Side-chain chemistry of a minibinder against a PilT domain protein

A surface that mixes acidic side chains with exposed hydrophobic ones poses a double problem: a binder has to cover the greasy atoms without leaving the neighboring charges buried and unpaired. The site on this target, a PilT protein domain protein from Pseudomonadota, was such a surface.

Target sequence: MLIICDTHILLFWADCRERLTITAQQAVEHGLTDGKLACAAISFWEIALLFRKNRLVLPAQHTSASYMDDIVMSLELQILSITPAIAALAESGIIPHDDPGDRLIAATAIAHQAPLITADKKLHSIPGLRCIW

Starting minibinder, 92 residues: SEEERLAREIIELFSRFVRFLRRKGLADEEQEEEMDKASERYALSFVERRAKRGGVTEKSLKRFFVALAQQYGLDPEEVESLFDEFMEEVEQ

In silico complex, binder last:
């Protein structure tokens, strides 16, 4: 069974692990040990957008893509695509969240029947979505 | 070090795997070149990470190879299946 990291979990693990709760850190560690970590593909677009908007500072010697490649390899992530079913679920009304990226991430987790590591309290209340924080 | 030696072995094994993928029609020459470079970049850190988590196993090696290949446009389910086929050949 996969364990899905939301966009912020990827960034916290890469840059600032102390921002993760002990529970979230343990979930990442267990997923890494068992080779079960995944993310929704939309997370990489979100990270690239944060760099473009100067909400993240790109480390020296990196392009946006190489920074994200390092995240994928360090977590051995399975990258989960946006299928028509996932896209439809994200916009079905069952995930009442203002941000389309977060709707896609939640829909990905629901479709894969996988827990989502996320600090976003709005996602913790969605039926059919198990959240870890 | 032992970790550096194992990393070199993994790079060599991955190169053989990519040639196997090419024989199966999944990768082209440009993808092969990029994947070989990527294995050289990531193999040591992979070994070092796995040393803290019970060492390199066939399962962790498969995940690593699939993660490398998917970055260059290969379908991870096909790569995973072919990894199993490749390892049967290597073990014989």
């Amino acid at each position: 069974m996969l364990i899905i990291c939301d966009t912020h979990i990827l960034l916290f693990w890469a840059d600032c692990r102390e921002r993760l709760t002990i529970t979230a850190q343990q979930a990442v560690e267990h997923g890494l040990t068992d080779g079960k970590l995944a993310c929704a593909a939309i997370s990489f677009w979100e990270i690239a957008l944060l760099f473009r908007k100067n909400r993240l500072v790109l480390p020296a010697q990196h392009t946006s893509a190489s920074y994200m490649d390092d995240i994928v390899m360090s977590l051995e992530l399975q990258i989960l695509s946006i299928t028509p079913a996932i896209a439809a679920l994200a916009e079905s009304g069952i995930i009442p969240h203002d941000d389309p990226g977060d709707r896609l991430i939640a829909a990905t987790a629901i479709a894969h029947q996988a827990p989502l590591i996320t600090a976003d309290k709005k996602l913790h209340s969605i039926p059919g979505l198990r959240c870890i924080w | 070090s032992e970790e550096e030696r194992l990393a070199r072995e993994i790079i060599e094994l991955f190169s053989r795997f990519v040639r196997f993928l090419r024989r199966k029609g999944l990768a082209d020459e440009e993808q092969e070149e990029e994947m070989d470079k990527a294995s050289e970049r990531y193999a040591l850190s992979f070994v070092e990470r796995r040393a803290k988590r019970g060492g390199v196993t066939e399962k962790s090696l498969k995940r690593f190879f699939v993660a490398l290949a998917q970055q260059y446009g290969l379908d991870p389910e096909e790569v995973e299946s072919l990894f199993d086929e490749f390892m049967e050949e290597v073990e014989q």

All structures and binding outcomes here were computed predictions, and none was measured experimentally. The starting binder used mainly its second and third helices to surround the target's Met73 and reach the nearby Asp70 and Glu76. Each candidate was made from the working design, the best so far, and compared with it.

The first candidate had glutamine in place of Arg49 and leucine in place of Phe64. Arg49, on helix 2, had paired with target Glu76 and hydrogen-bonded to the backbone of Met73 and Ser74; Phe64, on helix 3, had rested against Met73. With both edits, the binder was predicted to bind about as well, and neither was kept. Gln49 hydrogen-bonded to target Ser74 and Glu76, while Leu64 only grazed Met73. Binder Arg50 and Arg63 took up salt bridges with Glu76, perhaps compensating.

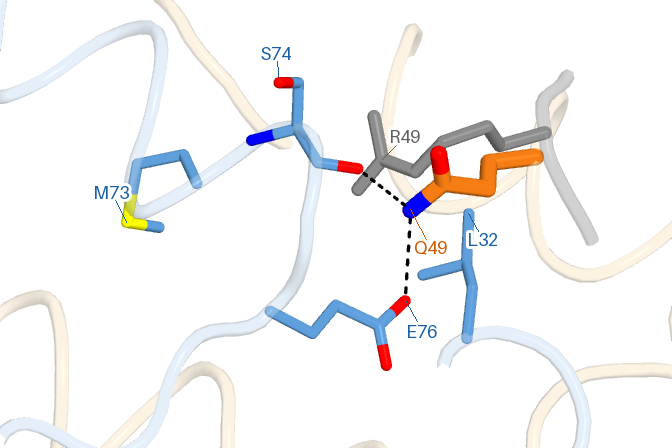
Glutamine (orange) in place of Arg49 (gray), with target Leu32, Met73, Ser74 and Glu76 in blue. Dashes in these pictures mark polar contacts in a single prediction; only those that persist from model to model count as bonds in the text.

Next came tyrosine in place of Arg49 and serine in place of Arg63, a helix 3 residue that had brushed target Gly35, Glu76 and Gln78. Binding-wise, the variant was predicted to be severely impaired. No reliable complex emerged. Removing both arginines may have left target Glu76 short of partners.

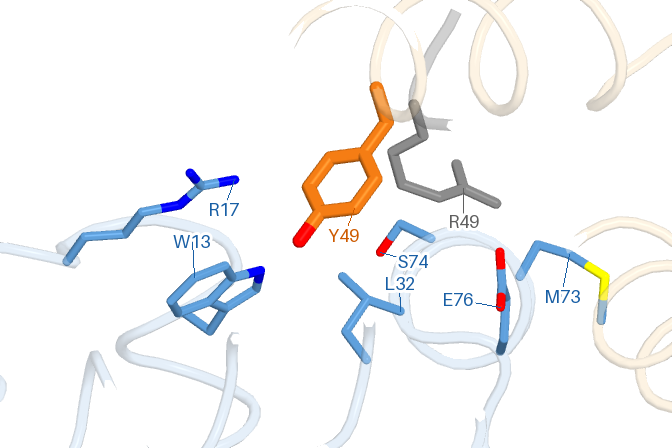
Tyrosine in place of Arg49, near target Leu32, Met73, Ser74 and Glu76.

Another candidate put tryptophan in place of Tyr42 on helix 2 and glycine in place of Leu68 on helix 3. Both originals had touched target Met73, and Tyr42 had hydrogen-bonded to target Asp70. This was a far weaker predicted hit than the working design. Its placement was uncertain; tryptophan may have crowded the site, or glycine loosened the helix.

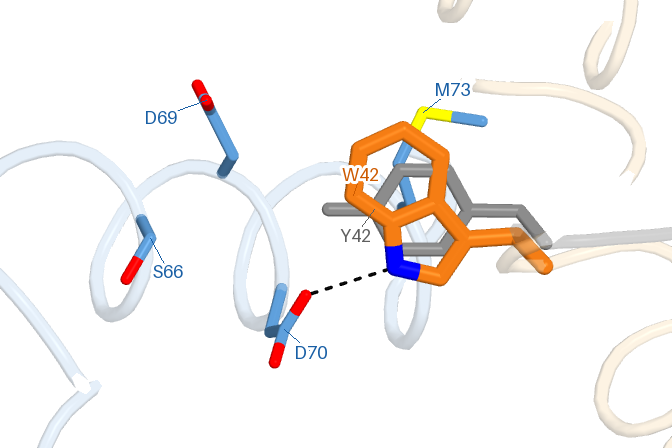
Tryptophan in place of Tyr42, near target Asp69, Asp70 and Met73.

Asparagine in place of Arg41 came with isoleucine in place of Tyr42. Arg41 had formed a salt bridge with target Asp70, the tyrosine's partner. With these edits, the binder was predicted to bind far worse. It could not be placed confidently, possibly because neither shorter side chain could satisfy that carboxylate.

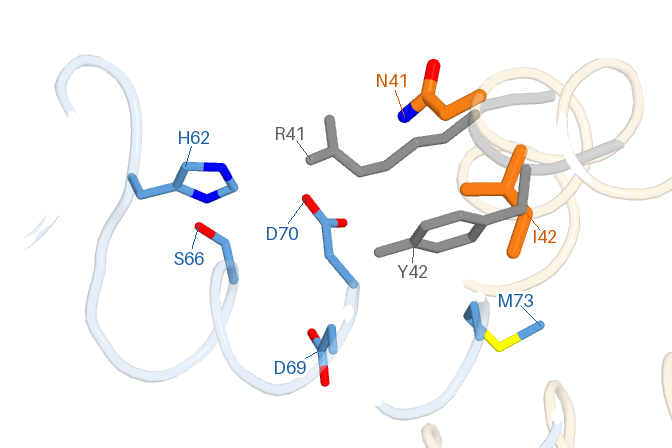
Asparagine in place of Arg41 and isoleucine in place of Tyr42, laid onto the earlier pose near target Asp70 and Met73.

Asparagine in place of Tyr42 then changed that contact with target Asp70 and Met73 alone. Predicted binding was greatly impaired, with no dependable pose. The position probably needed tyrosine's reach, with a ring for packing and a hydroxyl for the acid.

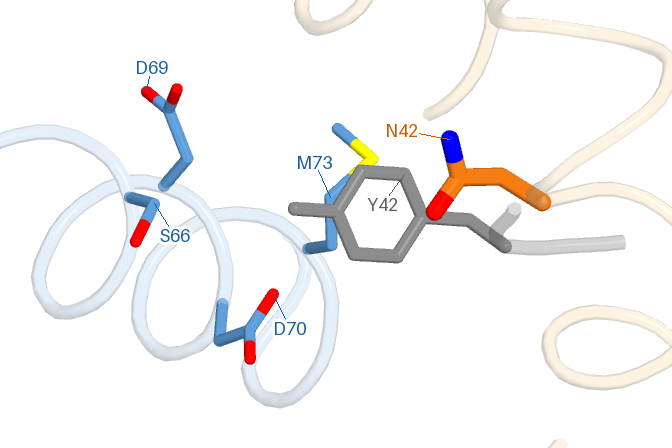
Asparagine in place of Tyr42, near target Ser66, Asp70 and Met73.

Leucine in place of Pro76 altered a helix 4 position that had made no lasting target contact. The result was a comparable predicted hit and was not kept. Leu76 reached target Gln78, a contact apparently too peripheral to matter.

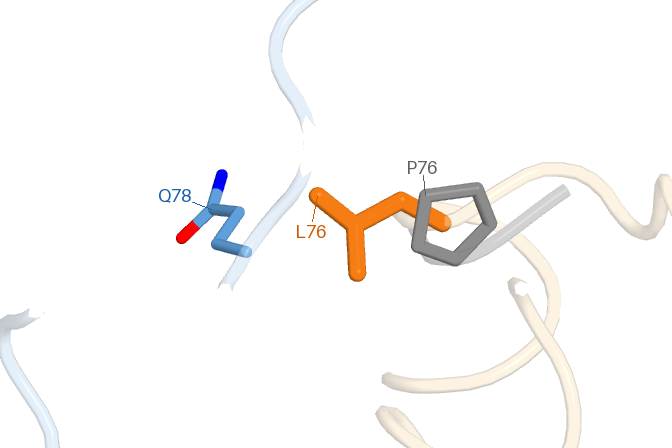
Leucine in place of Pro76, beside target Gln78.

Methionine in place of Ala67 lengthened a helix 3 side chain that had touched target Met73. With this edit, the binder was predicted to bind far better, and it became the working design. Met67 lay against target Val72, Met73 and Glu76, plausibly filling space that alanine had left open. Binder Arg50 also gained a salt bridge with Glu76, although binder Gln70 lost its contacts with target Leu77 and Ile79.

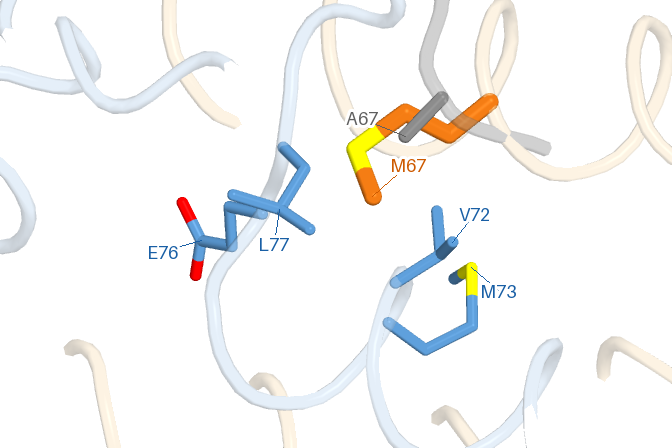
Methionine in place of Ala67, near target Val72, Met73 and Glu76.

Proline in place of Arg50 followed on helix 2. The arginine had paired with target Glu76 and hydrogen-bonded to the backbone of Leu32 and Thr33. Binding-wise, the variant was modelled as severely impaired. Pro50 made no lasting contact, and binder Arg53 lost its salt bridge with target Glu29. Proline cannot donate hydrogen bonds and may also have distorted the helix.

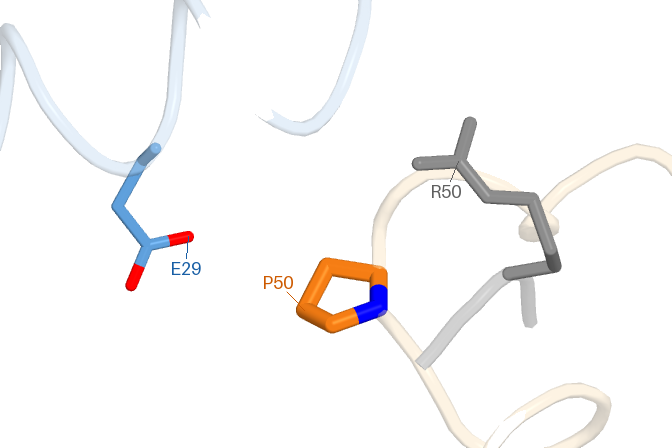
Proline in place of Arg50, with the old binder laid onto the new pose near target Glu29.

Lysine in place of Arg63 changed a residue that by now paired with target Glu76. This binder was a much weaker predicted hit. Lys63 hydrogen-bonded to the target backbone at Gly35 and Glu76, while binder Arg50 lost its backbone bonds. Positive charge alone seemed insufficient, perhaps because arginine's broader head supported the surrounding network.

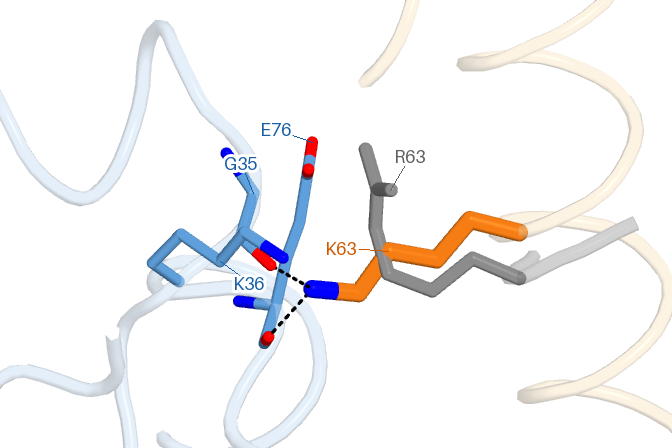
Lysine in place of Arg63, near target Gly35, Lys36 and Glu76.

Tryptophan in place of Leu68 enlarged a side chain lying against target Met73. With it, the binder was expected to bind far worse. Trp68 still touched Met73, but binder Gln71 lost contact with target Asp69, suggesting that the bulky ring disturbed its neighbors.

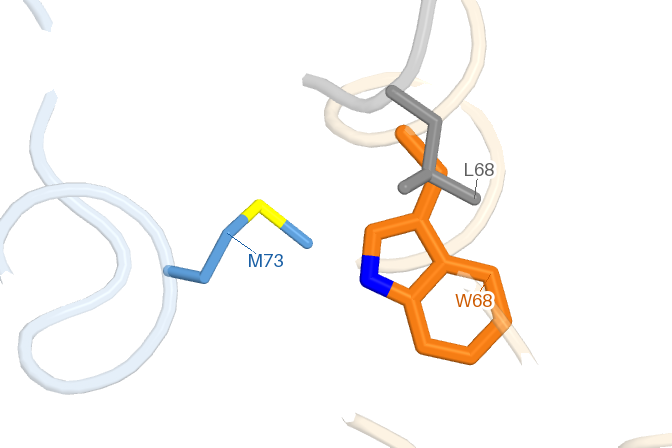
Tryptophan in place of Leu68, beside target Met73.

The next candidate combined alanine in place of Met67 with leucine in place of Gln71, both on helix 3. Met67 had touched target Val72, Met73 and Glu76, and Gln71 had touched Asp69 and Met73. Predicted binding was essentially unchanged, so the working design stayed. Ala67 fell short of target Val72, whereas Leu71 reached it. Given alanine's earlier showing, leucine probably offset a loss.

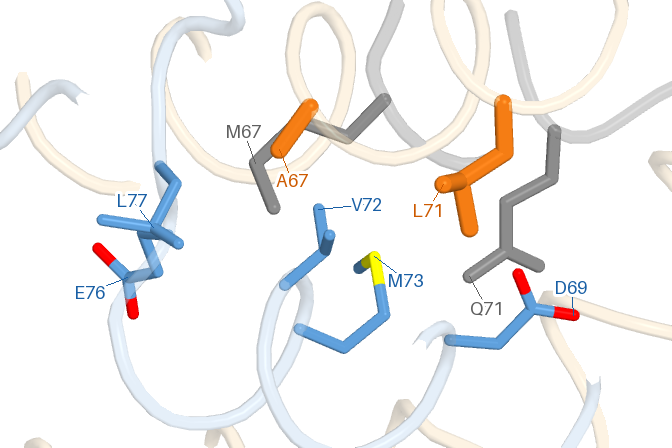
Alanine in place of Met67 and leucine in place of Gln71, near target Asp69, Val72 and Met73.

Valine in place of Met67 brought a branched side chain to the same patch. It gave a comparable predicted hit and was not adopted. Val67 touched target Met73 and Glu76 but not Val72, suggesting that modest hydrophobic bulk was enough.

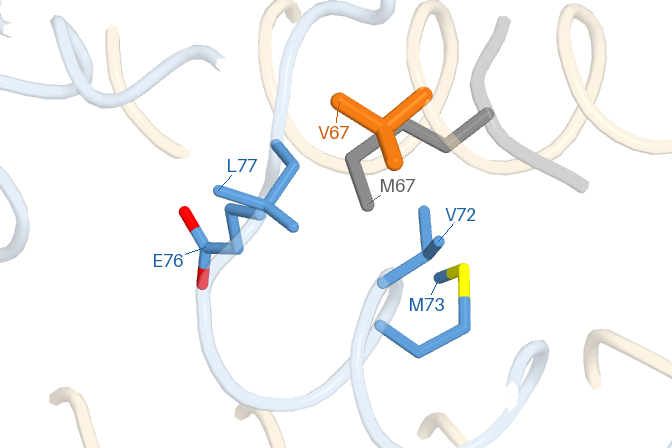
Valine in place of Met67, near target Val72, Met73 and Glu76.

Leucine in place of Gln71, the neighbor of target Asp69 and Met73, was then tried alone. The binder was predicted to bind better and became the working design, retaining Met67. Leu71 touched the same residues, and binder Phe46 regained contact with target Glu76. A nonpolar side chain likely suited Met73 better than an amide, which is costly to strip of water.

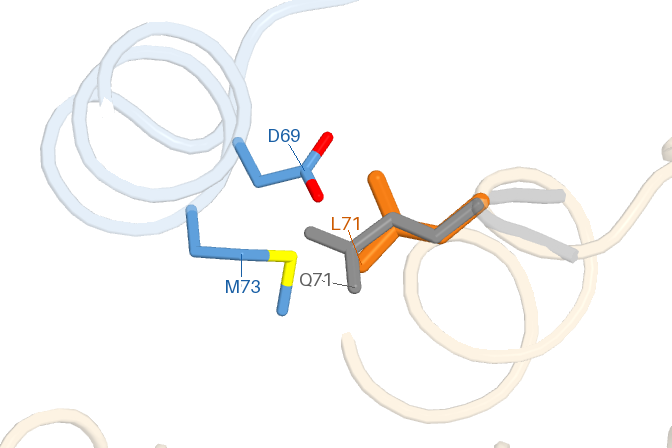
Leucine in place of Gln71, beside target Asp69 and Met73.

Glutamine in place of Arg50 revisited the contact with target Leu32, Thr33 and Glu76. Binding-wise, the variant was computed to be greatly impaired. Gln50 scarcely reached Glu76, and binder Arg49 lost its bond to the target's Ser74 backbone. Since glutamine suits helices, the loss of arginine's length and charge could explain both this result and proline's.

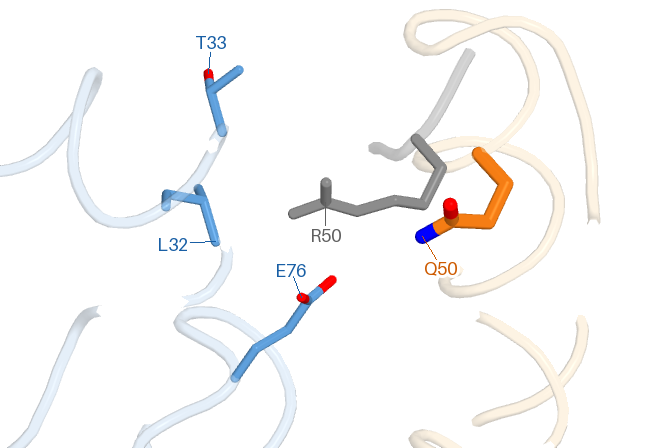
Glutamine in place of Arg50, near target Leu32, Thr33 and Glu76.

Tyrosine in place of Arg49 was next paired with phenylalanine in place of Leu68. Arg49 had engaged target Leu32, Met73, Ser74 and Glu76, and Leu68 had touched Met73. This was a far weaker predicted hit, without a trustworthy pose. Either ring might have been responsible, as neither was tried alone.

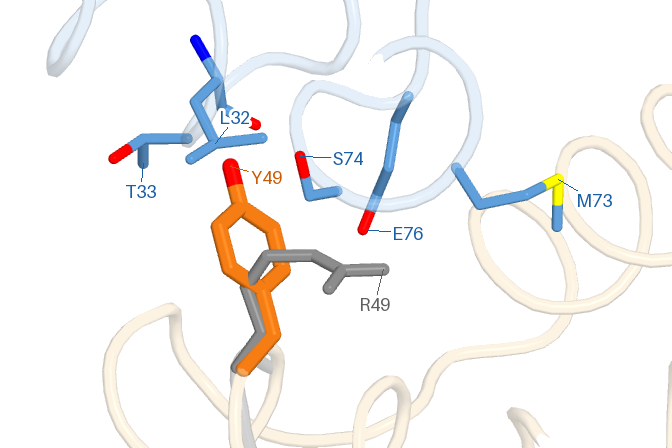
Tyrosine in place of Arg49, laid onto the earlier pose near target Leu32, Ser74 and Glu76.

Isoleucine in place of Leu68 shifted the branch point of the side chain against target Met73. With it, the binder was predicted to bind about the same, and leucine stayed. Ile68 kept the contact, suggesting that size mattered more here than exact shape.

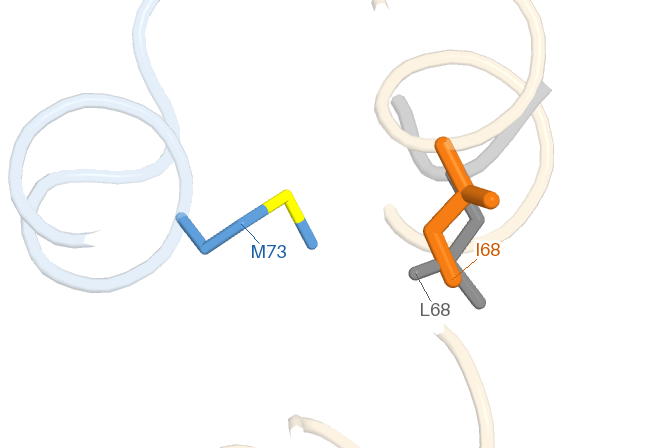
Isoleucine in place of Leu68, beside target Met73.

Alanine in place of Val66 accompanied valine in place of Met67 on helix 3. Val66 had made no lasting target contact, while Met67 had touched target Met73 and Glu76. Predicted binding was improved, and both edits entered the working design. Val67 kept those contacts and Ala66 made none. Binder Arg63 traded its salt bridge for hydrogen bonds to the target backbone at Gly35, Leu37 and Glu76. Smaller side chains may have let the helix settle differently, but neither edit was isolated in this background.

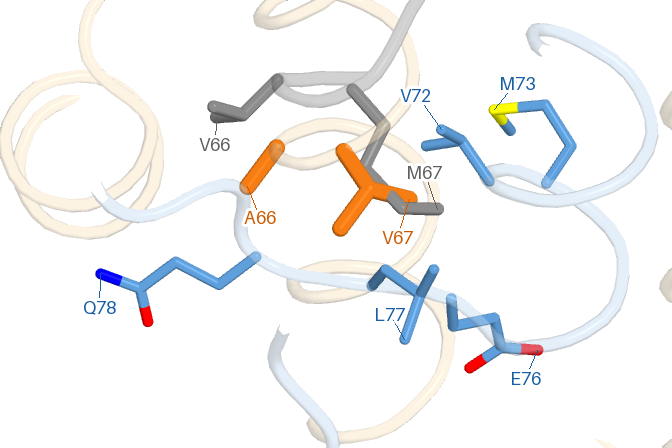
Alanine in place of Val66 and valine in place of Met67, near target Met73, Glu76 and Gln78.

Lysine in place of Glu34 reversed a charge on helix 2, at a position without steady target contact. The binder was a comparable predicted hit, and the edit was not kept. Lys34 also stayed clear of the target, probably too distant to matter.

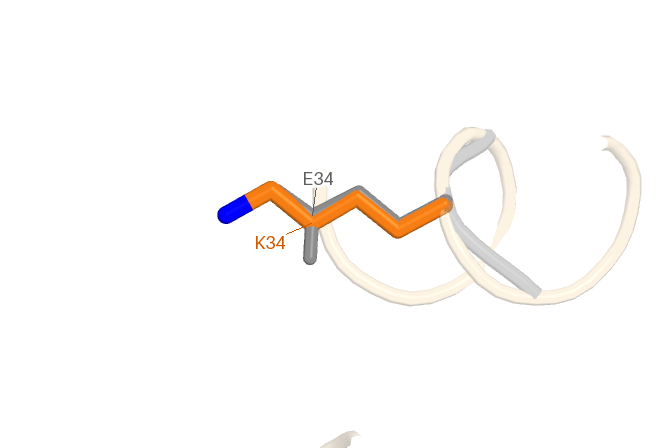
Lysine in place of Glu34, with no target residue close enough to draw.

The best design overall carried Ala66, Val67 and Leu71. It had a confidently modelled interface and was predicted to bind far better than the start.

Final sequence: SEEERLAREIIELFSRFVRFLRRKGLADEEQEEEMDKASERYALSFVERRAKRGGVTEKSLKRFFAVLAQLYGLDPEEVESLFDEFMEEVEQ

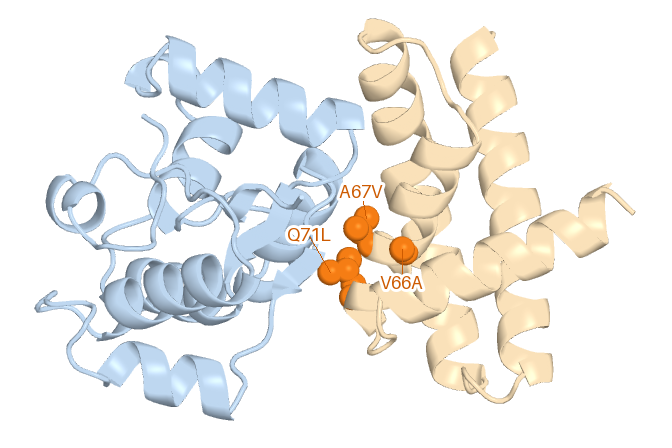
The final complex, with the target pale blue, the binder pale orange and side chains that differ from the start as orange spheres.

The predictions favored a close hydrophobic collar around target Met73: valine or methionine at binder position 67, leucine or isoleucine at 68 and leucine at 71, with Val67 doing best alongside Ala66 and Leu71. Binder Tyr42 linked that collar to target Asp70, assisted by Arg41, which was never edited alone. Around target Glu76 and the neighboring backbone, the predictions favored arginine at binder positions 50 and 63, while glutamine at 49 and leucine at 64 were tolerated together. They disfavored asparagine at 42, proline or glutamine at 50, lysine at 63 and tryptophan at 68. Tyrosine at 49, tryptophan or isoleucine at 42, and glycine or phenylalanine at 68 also looked worth avoiding, though each appeared only alongside another edit.